Antibody variants against a Paraglaciecola DUF3718 protein

The target, a DUF3718 domain-containing protein from Paraglaciecola (residues unprefixed): MKKIIIGSIITAGILLTGSAQAKYIDKNTEANLVKICEAIKSNSRIRLNLAIEDSGITAKAVSKGLVCNGYDPVTFAIINKAQNTAKFMARKGNVDYEALLAKL

The starting antibody Fv (heavy chain H:, light chain L:, each numbered sequentially): VH: QVQLVQSGAEVKKPGASVKVSCKGSGYTFDKDPIHWVRQAPGQRLEWIGEIIINVGLTKYNQKFKGRVTLTVDISASTAYMELSSLRSEDTAVYYCARGKFINSFGNYLDIWGQGTLVTVSS VL: DVVMTQSPLSLPVTPGEPASISCRSSQSLLVFSVGNNLNWYLQKPGQSPQLLIYGASNRASGVPDRFSGSGSGTDFTLKISRVEAEDVGVYYCMQMFQVPRTFGQGTKVEIK

Predicted complex (target, then binder):
């Protein structure tokens, strides 16, 4: 709770959806997103799960909104040949991973 | 020296297809995506799609879905864009461009081909 | 689709004067995005586009330091501290945040 409150204080207005069109993402949040992208690239589900937990962002929100190098998490994982994290992110985002692979 | 060299200008009738080639040299071709962008006379640049060569994955602008096919011949270091069911509004200069990544942070088009004029007229 | 809007669309300048070009996206490019996926290109008359700025603020190799980029979220700016005759052409911003990738309308910079 204090971690979420501190995050809200640092990014006051983000919890207000109408006013949360923030022009700025703070350095702490950006660092957390970097760690998640690097964890996806690493192909380690354990590292990825820890990075998501440490960020305070839900896995579902990450799967739906995270952009790594201009790609969604599943595509980014595939580009980096990270099958384990690709499956992990696909499951969290309700992406049919088998259907995606069939197109390759 | 890194470069992308495209095939020559084409004149087509409505309903035909065109296949533009893009040959890369001076770098490891299969490591970087190839993007396709067009520019109709007096208009802005318009992204058509990309092929992520190392895994064979394509992404398309839905505006062109069903009419565009991106392929690659890795052994020839050549990417291809085929556009079918041509219309007069497809008259444009078609560019290929190499995509680059910087770690987990950036995506951009650093090297562009010289462009291929495709004219569709009856 | 993310719509990119440039201002101005035409920018006549006197050599040696500064120039500033605005680019605005129809939605924030920062929602769960790592890095700014906003690039600037220059298309000189009769040439292919060339990369000037990547990641909103990073100059591409060989680009003079009179070019600088800034901004985040929805509002981005390209500045030329002192315009030279070789800087004429059409400047485009491009978002690589999501598919489809989209460009601004272009800003034509010309010597008056």
């Amino acid at each position: 709770m204090k971690k979420i409150i501190i995050g809200s204080i640092i990014t006051a207005g983000i919890l207000l959806t109408g006013s949360a069109q923030a022009k700025y993402i703070d350095k702490n949040t950006e660092a957390n997103l970097v760690k998640i992208c690097e964890a996806i690239k690493s192909n380690s589900r354990i590292r990825l799960n820890l990075a998501i937990e440490d960020s305070g962002i839900t896995a579902k929100a990450v799967s739906k909104g995270l952009v790594c190098n201009g790609y969604d998490p599943v595509t980014f994982a595939i580009i980096n040949k990270a099958q384990n994290t690709a499956k992990f992110m696909a499951r969290k985002g309700n992406v049919d991973y088998e259907a995606l692979l069939a197109k390759l | 020296q890194v470069q992308l060299v495209q095939s020559g200008a084409e004149v087509k009738k409505p309903g035909a297809s065109v296949k533009v080639s893009c040959k890369g040299s001076g770098y490891t071709f299969d490591k970087d995506p190839i993007h396709w962008v067009r520019q109709a006379p007096g208009q802005r640049l318009e992204w058509i799609g990309e092929i992520i060569i190392n895994v064979g994955l394509t992404k398309y602008n839905q505006k062109f879905k069903g009419r565009v096919t991106l392929t690659v011949d890795i052994s020839a270091s050549t990417a291809y864009m085929e556009l079918s069911s041509l219309r007069s509004e497809d008259t444009a200069v078609y560019y290929c461009a190499r995509g680059k990544f910087i770690n987990s942070f950036g995506n951009y088009l650093d090297i562009w081909g010289q462009g291929t004029l495709v004219t569709v007229s009856s | 689709d993310v719509v990119m809007t440039q201002s101005p669309l035409s920018l006549p300048v006197t050599p040696g004067e500064p120039a500033s070009i605005s680019c605005r996206s129809s939605q924030s490019l920062l929602v769960f995005s790592v890095g700014n996926n906003l690039n600037w290109y220059l298309q000189k008359p009769g040439q292919s586009p060339q990369l000037l700025i990547y990641g909103a603020s990073n100059r591409a190799s060989g680009v003079p330091d009179r070019f600088s980029g800034s901004g985040s979220g929805t509002d981005f700016t390209l500045k030329i501290s002192r315009v030279e005759a070789e800087d004429v052409g059409v400047y485009y911003c491009m978002q690589m945040f999501q598919v489809p990738r989209t460009f601004g309308q272009g800003t034509k910079v010309e010597i008056k």

Every structure and every effect of a swap described here is predicted by computer rather than measured.

Trial 1. Q: H:V55 in CDR-H2 rests against I78, and the backbone of H:G106 in CDR-H3 hydrogen-bonds to N69. How would you rate H:V55→F with H:G106→H for binding? A: Very harmful, by prediction, so the start remains the running best. The variant cannot be placed reliably on the target. Both swaps add bulky rings, and either might crowd the interface.

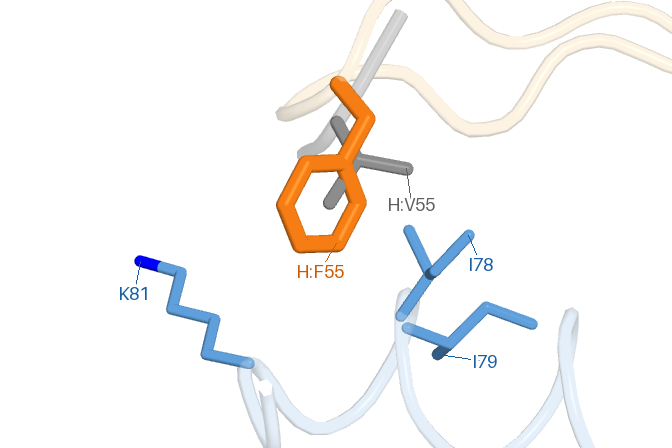
H:V55→F laid onto the earlier pose near I78, I79 and K81, with the old side chain gray, the new one orange and target residues blue. Only one of the repeated predictions is pictured each time, with dashes for its possible hydrogen bonds; the text follows the consensus of the predictions, so the two can differ.

Trial 2. Q: In CDR-H2, H:I52 lies against Y71 and I79, while H:N54 hydrogen-bonds to the I79 backbone. H:I52→W with H:N54→Q would impair recognition. True? A: True, predicted recognition falls sharply, and neither swap is kept. No dependable binding geometry emerges. Tryptophan may be too large for this spot, or the longer glutamine may misplace its amide.

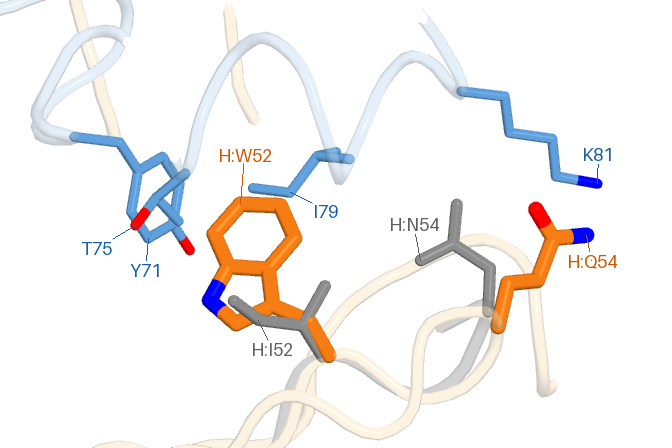
H:I52→W and H:N54→Q laid onto the earlier pose, with Y71, T75, I79 and K81.

Trial 3. Q: H:I52 contacts Y71 and I79, whereas H:S104 in CDR-H3 only grazes E38, N69 and F76. Suppose H:I52→M and H:S104→M were present. Would this be a poorer binder? A: Yes, a far poorer one is predicted, and the start stays ahead. The new contacts are uncertain. Methionine is hydrophobic, but it lacks isoleucine's branched shape and needs more room than serine; either difference could matter.

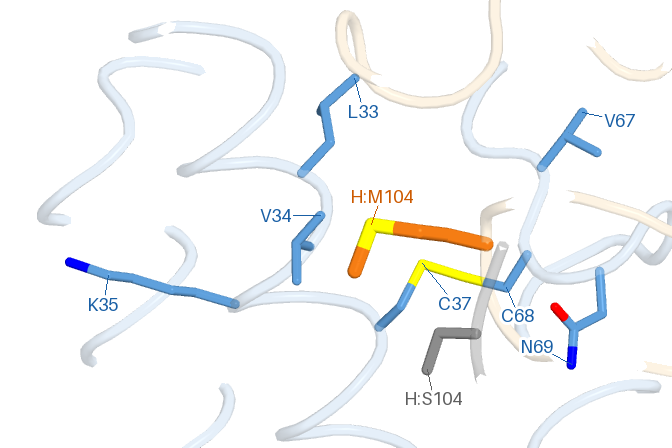
H:S104→M laid onto the earlier pose, with target residues including V34, C37 and N69.

Trial 4. Q: L:F97 in CDR-L3 leans on V67. How does L:F97→P rate as a change to binding? A: Harmful, the prediction says, so it is dropped. The antibody finds no clear placement. Proline restricts the backbone and removes its amide hydrogen, which may distort the loop.

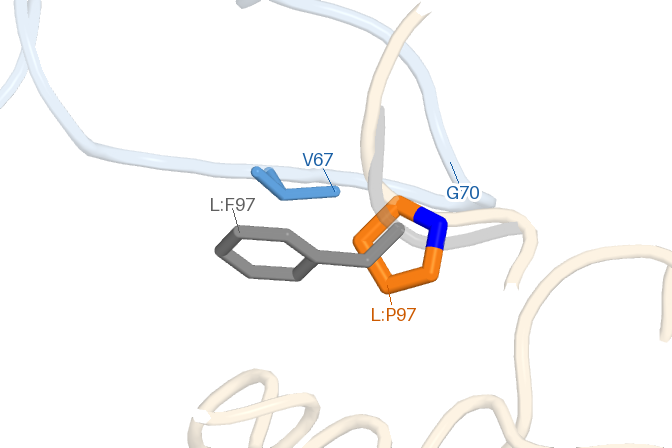
L:F97→P laid onto the earlier pose beside V67 and G70.

Trial 5. Q: In CDR-H3, H:N103 brushes N69, and H:S104 lightly meets E38, N69 and F76. H:N103→P with H:S104→E would weaken recognition. True? A: True, recognition is expected to suffer, and both are set aside. With no trustworthy pose, the cause is open: proline could bend the loop unfavorably, or glutamate could be repelled by E38.

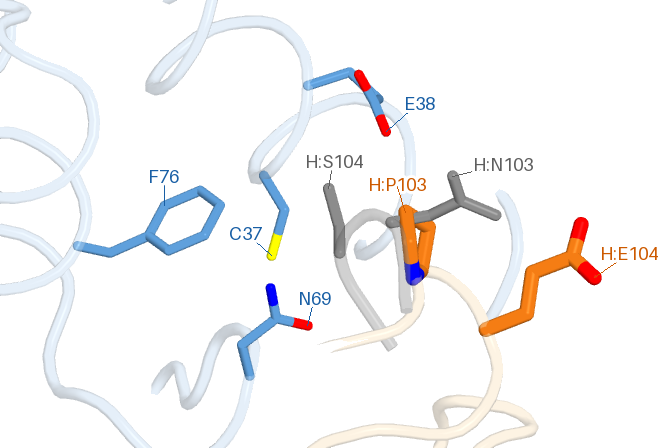
H:N103→P and H:S104→E laid onto the earlier pose, with C37, E38, N69 and F76.

Trial 6. Q: H:P33 in CDR-H1 makes only glancing contact with Y71. Would H:P33→M give a poorer binder? A: Yes, a poorer one as modelled, leaving the start as the running best. Its contacts cannot be read with confidence. Proline may matter here for loop shape or compactness more than for direct contact.

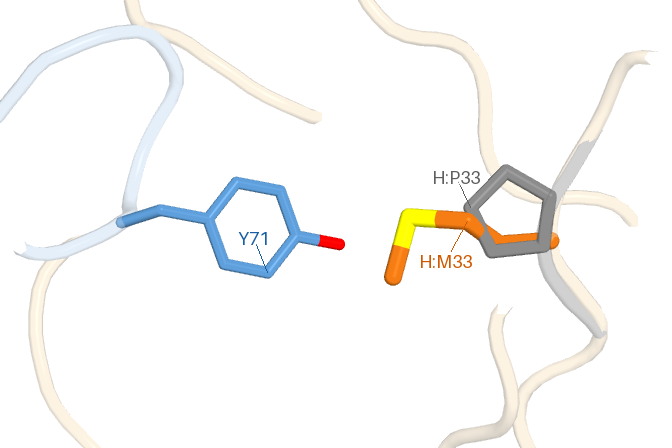
H:P33→M laid onto the earlier pose next to Y71.

Trial 7. Q: H:N107 in CDR-H3 hydrogen-bonds to the N69 backbone, and L:F97 sits against V67. How would you rate H:N107→Q with L:F97→V? A: Beneficial to predicted binding, and this pair becomes the running best. H:Q107 keeps the bond to N69 and also reaches Y71, packing against it and hydrogen-bonding to it. L:V97 just skims V67 and G70, while the L:G35 backbone gains a hydrogen bond to E30. Glutamine's extra reach is a plausible cause, though neither swap is tested alone.

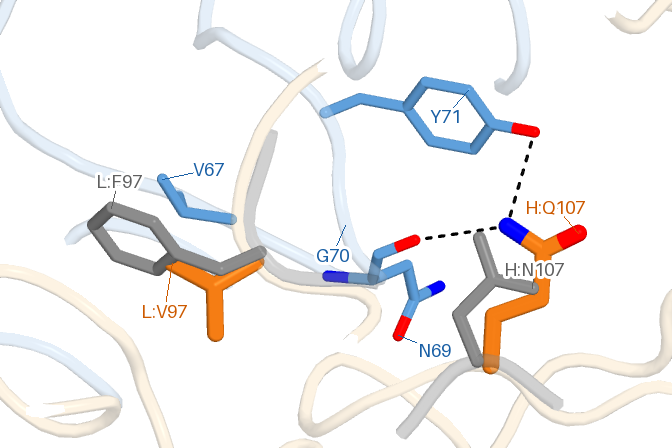
H:N107→Q and L:F97→V with V67, N69, G70 and Y71.

Trial 8. Q: The H:G106 backbone hydrogen-bonds to N69, and L:R101 in CDR-L3 to the G70 backbone. H:G106→N with L:R101→T would impair recognition. True? A: True, and severely, according to the prediction; neither is carried forward. The complex has no well-defined arrangement. Threonine is probably too short to replace arginine's bond, and, as in trial 1, H:106 may have little room for a side chain.

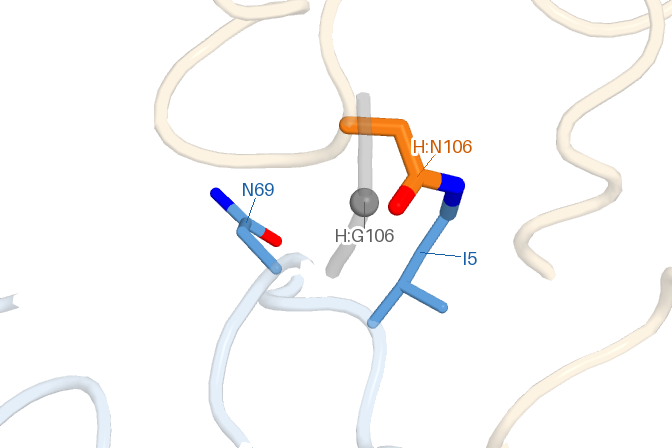
H:G106→N with I5 and N69.

Trial 9. Q: H:F105 in CDR-H3 rests on V34, and its backbone hydrogen-bonds to N69. Suppose H:F105→L were present. Would binding be poorer? A: No, it is predicted to be far better, giving a new running best. Leucine nestles against E30, L33 and V34 on a target helix and adds a backbone-to-backbone bond with N69. The pose shifts: in CDR-L1, L:F32 gains contact with L33 and a backbone bond with G65, and L:S33 bonds to the V67 backbone. The H:K59 salt bridge to D72 is lost, as are hydrogen bonds from H:G106 to N69 and L:S28 to A22. The smaller, branched side chain seems to fit the helix better than a flat ring.

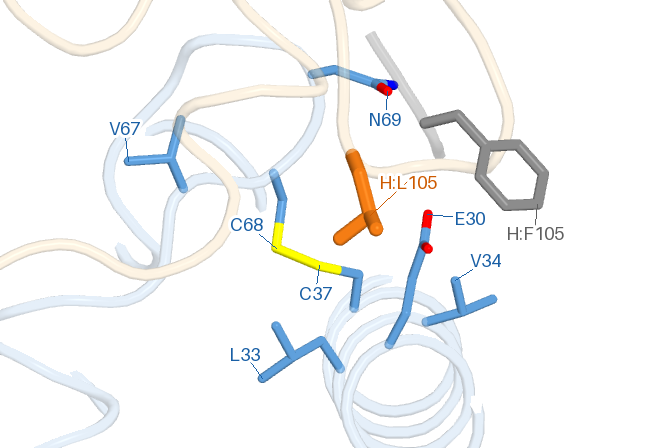
H:F105→L with target residues including E30, L33, V34 and N69.

Trial 10. Q: H:I52 touches Y71 and I79, while L:S33 lies against V67 and hydrogen-bonds to its backbone. How do H:I52→S and L:S33→Q rate together? A: Very harmful to computed binding, so both are discarded. No credible pose results. Serine would give up hydrophobic surface, and glutamine may be too long for the close approach to V67.

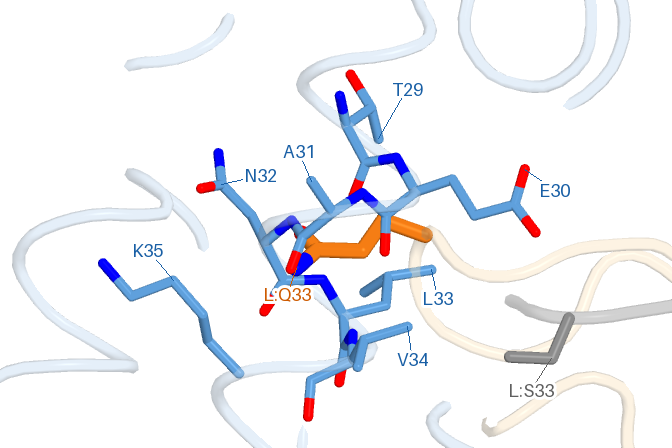
L:S33→Q laid onto the earlier pose, with target residues T29 through K35.

Trial 11. Q: L:L30 in CDR-L1 contacts I4 and I5 near the target's N-terminus. L:L30→S would impair recognition. True? A: Not true; predicted recognition holds about steady, and the running best keeps leucine. Serine makes no lasting contact. As the pose moves, H:L105 gains a backbone bond with G70, while the bonds from L:F32 to G65 and L:S33 to V67 disappear. Packing against the N-terminus appears dispensable.

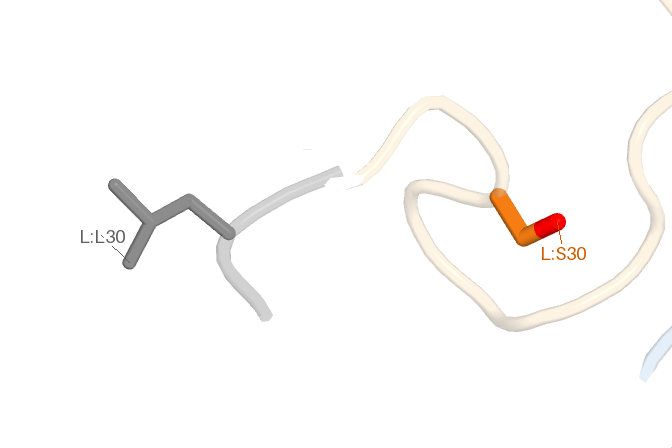
L:L30→S, with the old binder laid onto the new pose and no target residue near enough to draw.

Trial 12. Q: H:L105 fits against E30, L33 and V34, with its backbone bonded to N69. Would H:L105→Y make a poorer binder? A: Yes, a much poorer one by prediction, so leucine stays. Tyrosine keeps the backbone bonding but packs only against V34, as phenylalanine did. The H:K59 salt bridge and H:G106 bond return in a shifted pose, and the CDR-L1 gains of trial 9 vanish. Both aromatic residues trail leucine, suggesting that a ring prevents the more favorable seating.

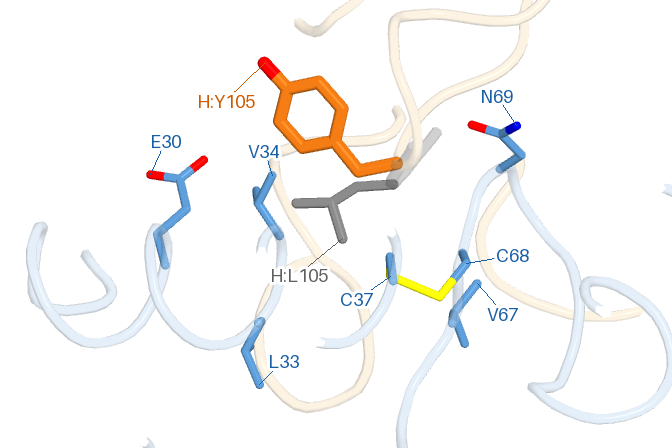
H:L105→Y with target residues including E30, L33, V34 and N69.

Trial 13. Q: H:F101 in CDR-H3 presses on N69 and Y71, while L:S28 in CDR-L1 has no consistent partner. How would you rate H:F101→M with L:S28→N? A: Harmful to modelled binding, and the running best stands. Methionine still touches N69 and Y71, and L:N28 meets A22 and K23, bonding to the K23 backbone. However, the pose changes, and H:L105 loses E30 and L33 even as the H:K59 salt bridge returns. The lost helix packing may outweigh the gains, and either swap could be responsible.

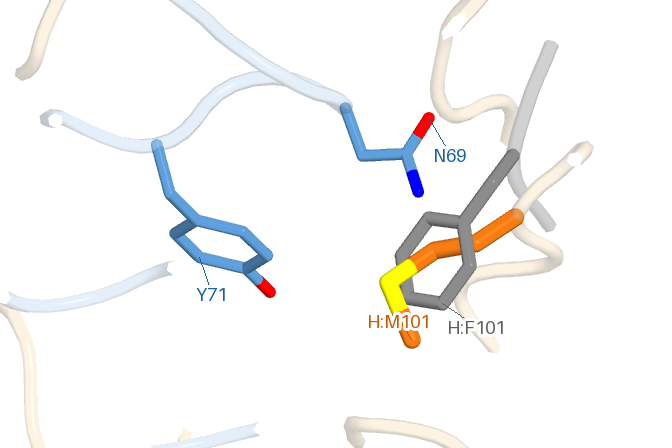
H:F101→M with N69 and Y71.

Trial 14. Q: In CDR-L1, L:L29 scarcely reaches I6, and L:N36 hydrogen-bonds to E30. L:L29→G with L:N36→K would impair recognition. True? A: Not true; recognition is predicted to improve, and both join the running best. L:K36 forms a salt bridge with E30, while L:G29 has no stable contact. In the adjusted pose H:N103 also bonds to E30, and H:L105 gains a backbone bond with G70, though some bonding to N69 is lost. Charge pairing is a likely contributor, but glycine may also help by freeing the loop.

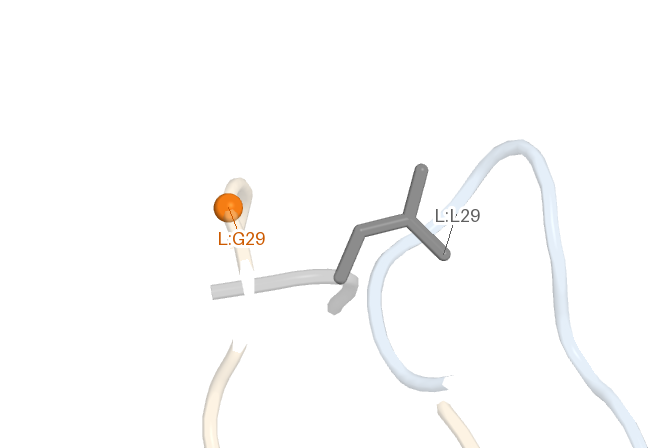
L:L29→G, with the old binder laid onto the new pose and no target residue near enough to draw.

Trial 15. Q: H:V55 now touches I79, and L:K36 pairs with E30. Suppose H:V55→L and L:K36→Y were present. Would this be a poorer binder? A: No, it is computed to be about as good, and the running best is unchanged. H:L55 still meets I79. L:Y36 hydrogen-bonds to E30 and lies against Y24, I25 and E30, while L:F76 gains contact with Y24. The added packing may make up for the missing salt bridge.

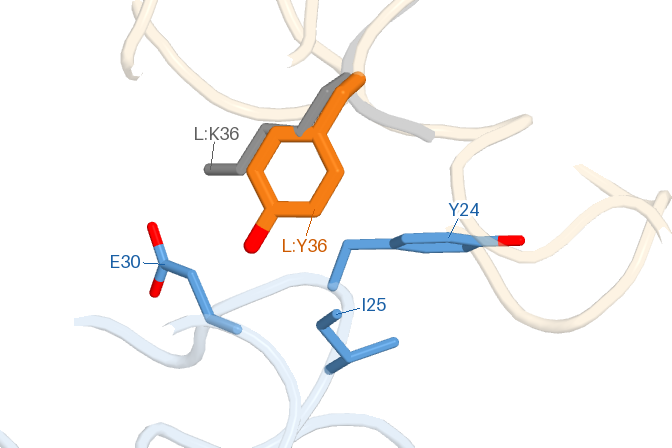
L:K36→Y with Y24, I25 and E30, the old binder laid onto the new pose.

Trial 16. Q: H:F101 lies against N69 and Y71. How does H:F101→L rate on its own? A: Harmful to predicted binding, so phenylalanine remains. Leucine touches N69 but loses Y71. Neighboring CDR-H3 residues gain contacts with N69, while the bonds from H:N103 to E30 and H:L105 to G70 break. Since the methionine variant also fell behind despite reaching Y71, the ring's shape may matter beyond simple contact.

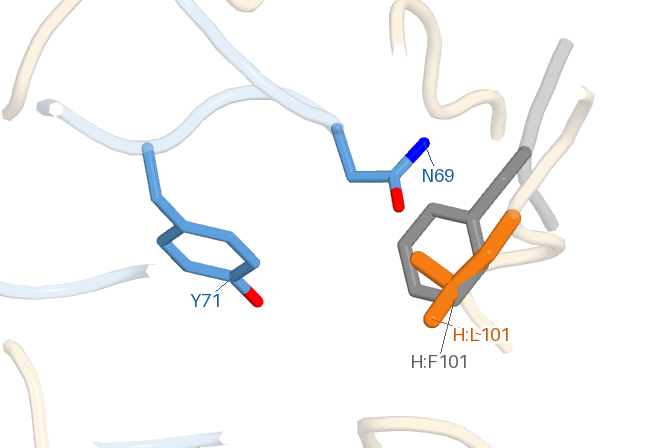
H:F101→L with N69 and Y71.

The overall best is the design from trial 14, carrying H:F105→L, H:N107→Q, L:L29→G, L:N36→K and L:F97→V. It is predicted to bind far better than the start, with a confidently modelled interface.

Its sequence: VH: QVQLVQSGAEVKKPGASVKVSCKGSGYTFDKDPIHWVRQAPGQRLEWIGEIIINVGLTKYNQKFKGRVTLTVDISASTAYMELSSLRSEDTAVYYCARGKFINSLGQYLDIWGQGTLVTVSS VL: DVVMTQSPLSLPVTPGEPASISCRSSQSGLVFSVGKNLNWYLQKPGQSPQLLIYGASNRASGVPDRFSGSGSGTDFTLKISRVEAEDVGVYYCMQMVQVPRTFGQGTKVEIK

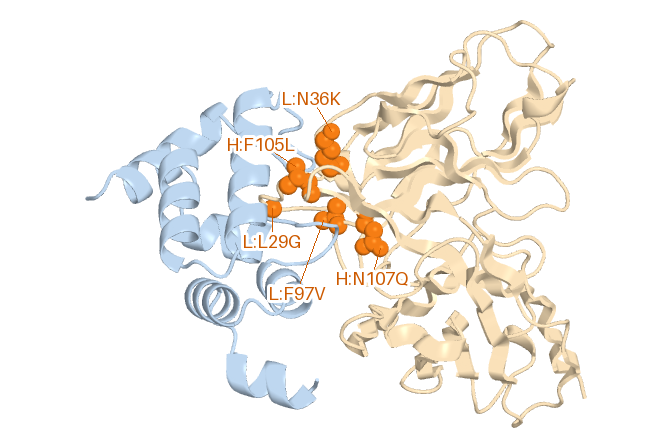
The whole final complex, with the target pale blue, the binder pale orange and side chains that differ from the start as orange spheres.

What does this target want from a binder? The predictions favor hydrogen bonds along the target's backbone from G65 to G70, supplied by the backbones of H:S104, H:L105 and L:F32 and the side chains of H:Q107, L:S33 and L:R101. Around Y71, they favor aromatic H:F101 and branched, hydrophobic H:I52, with H:E50 and H:Q107 as polar partners. L:F32 also sets its ring among L15, L33, I57 and L66, although no trial varies it.

On the helix bearing E30, L33 and V34, the clearest preference is for leucine over an aromatic ring at H:105, even at the cost of the salt bridge to D72. E30 is well served at L:36 by lysine, or by tyrosine in the combination tried. L:30 accepts serine, and H:55 appears to tolerate leucine.

The predictions argue against proline at L:97, methionine at H:33 and losing the ring at H:101. They also discourage replacing H:I52 or enlarging H:S104 or H:G106, though those warnings rest on paired swaps and are less certain.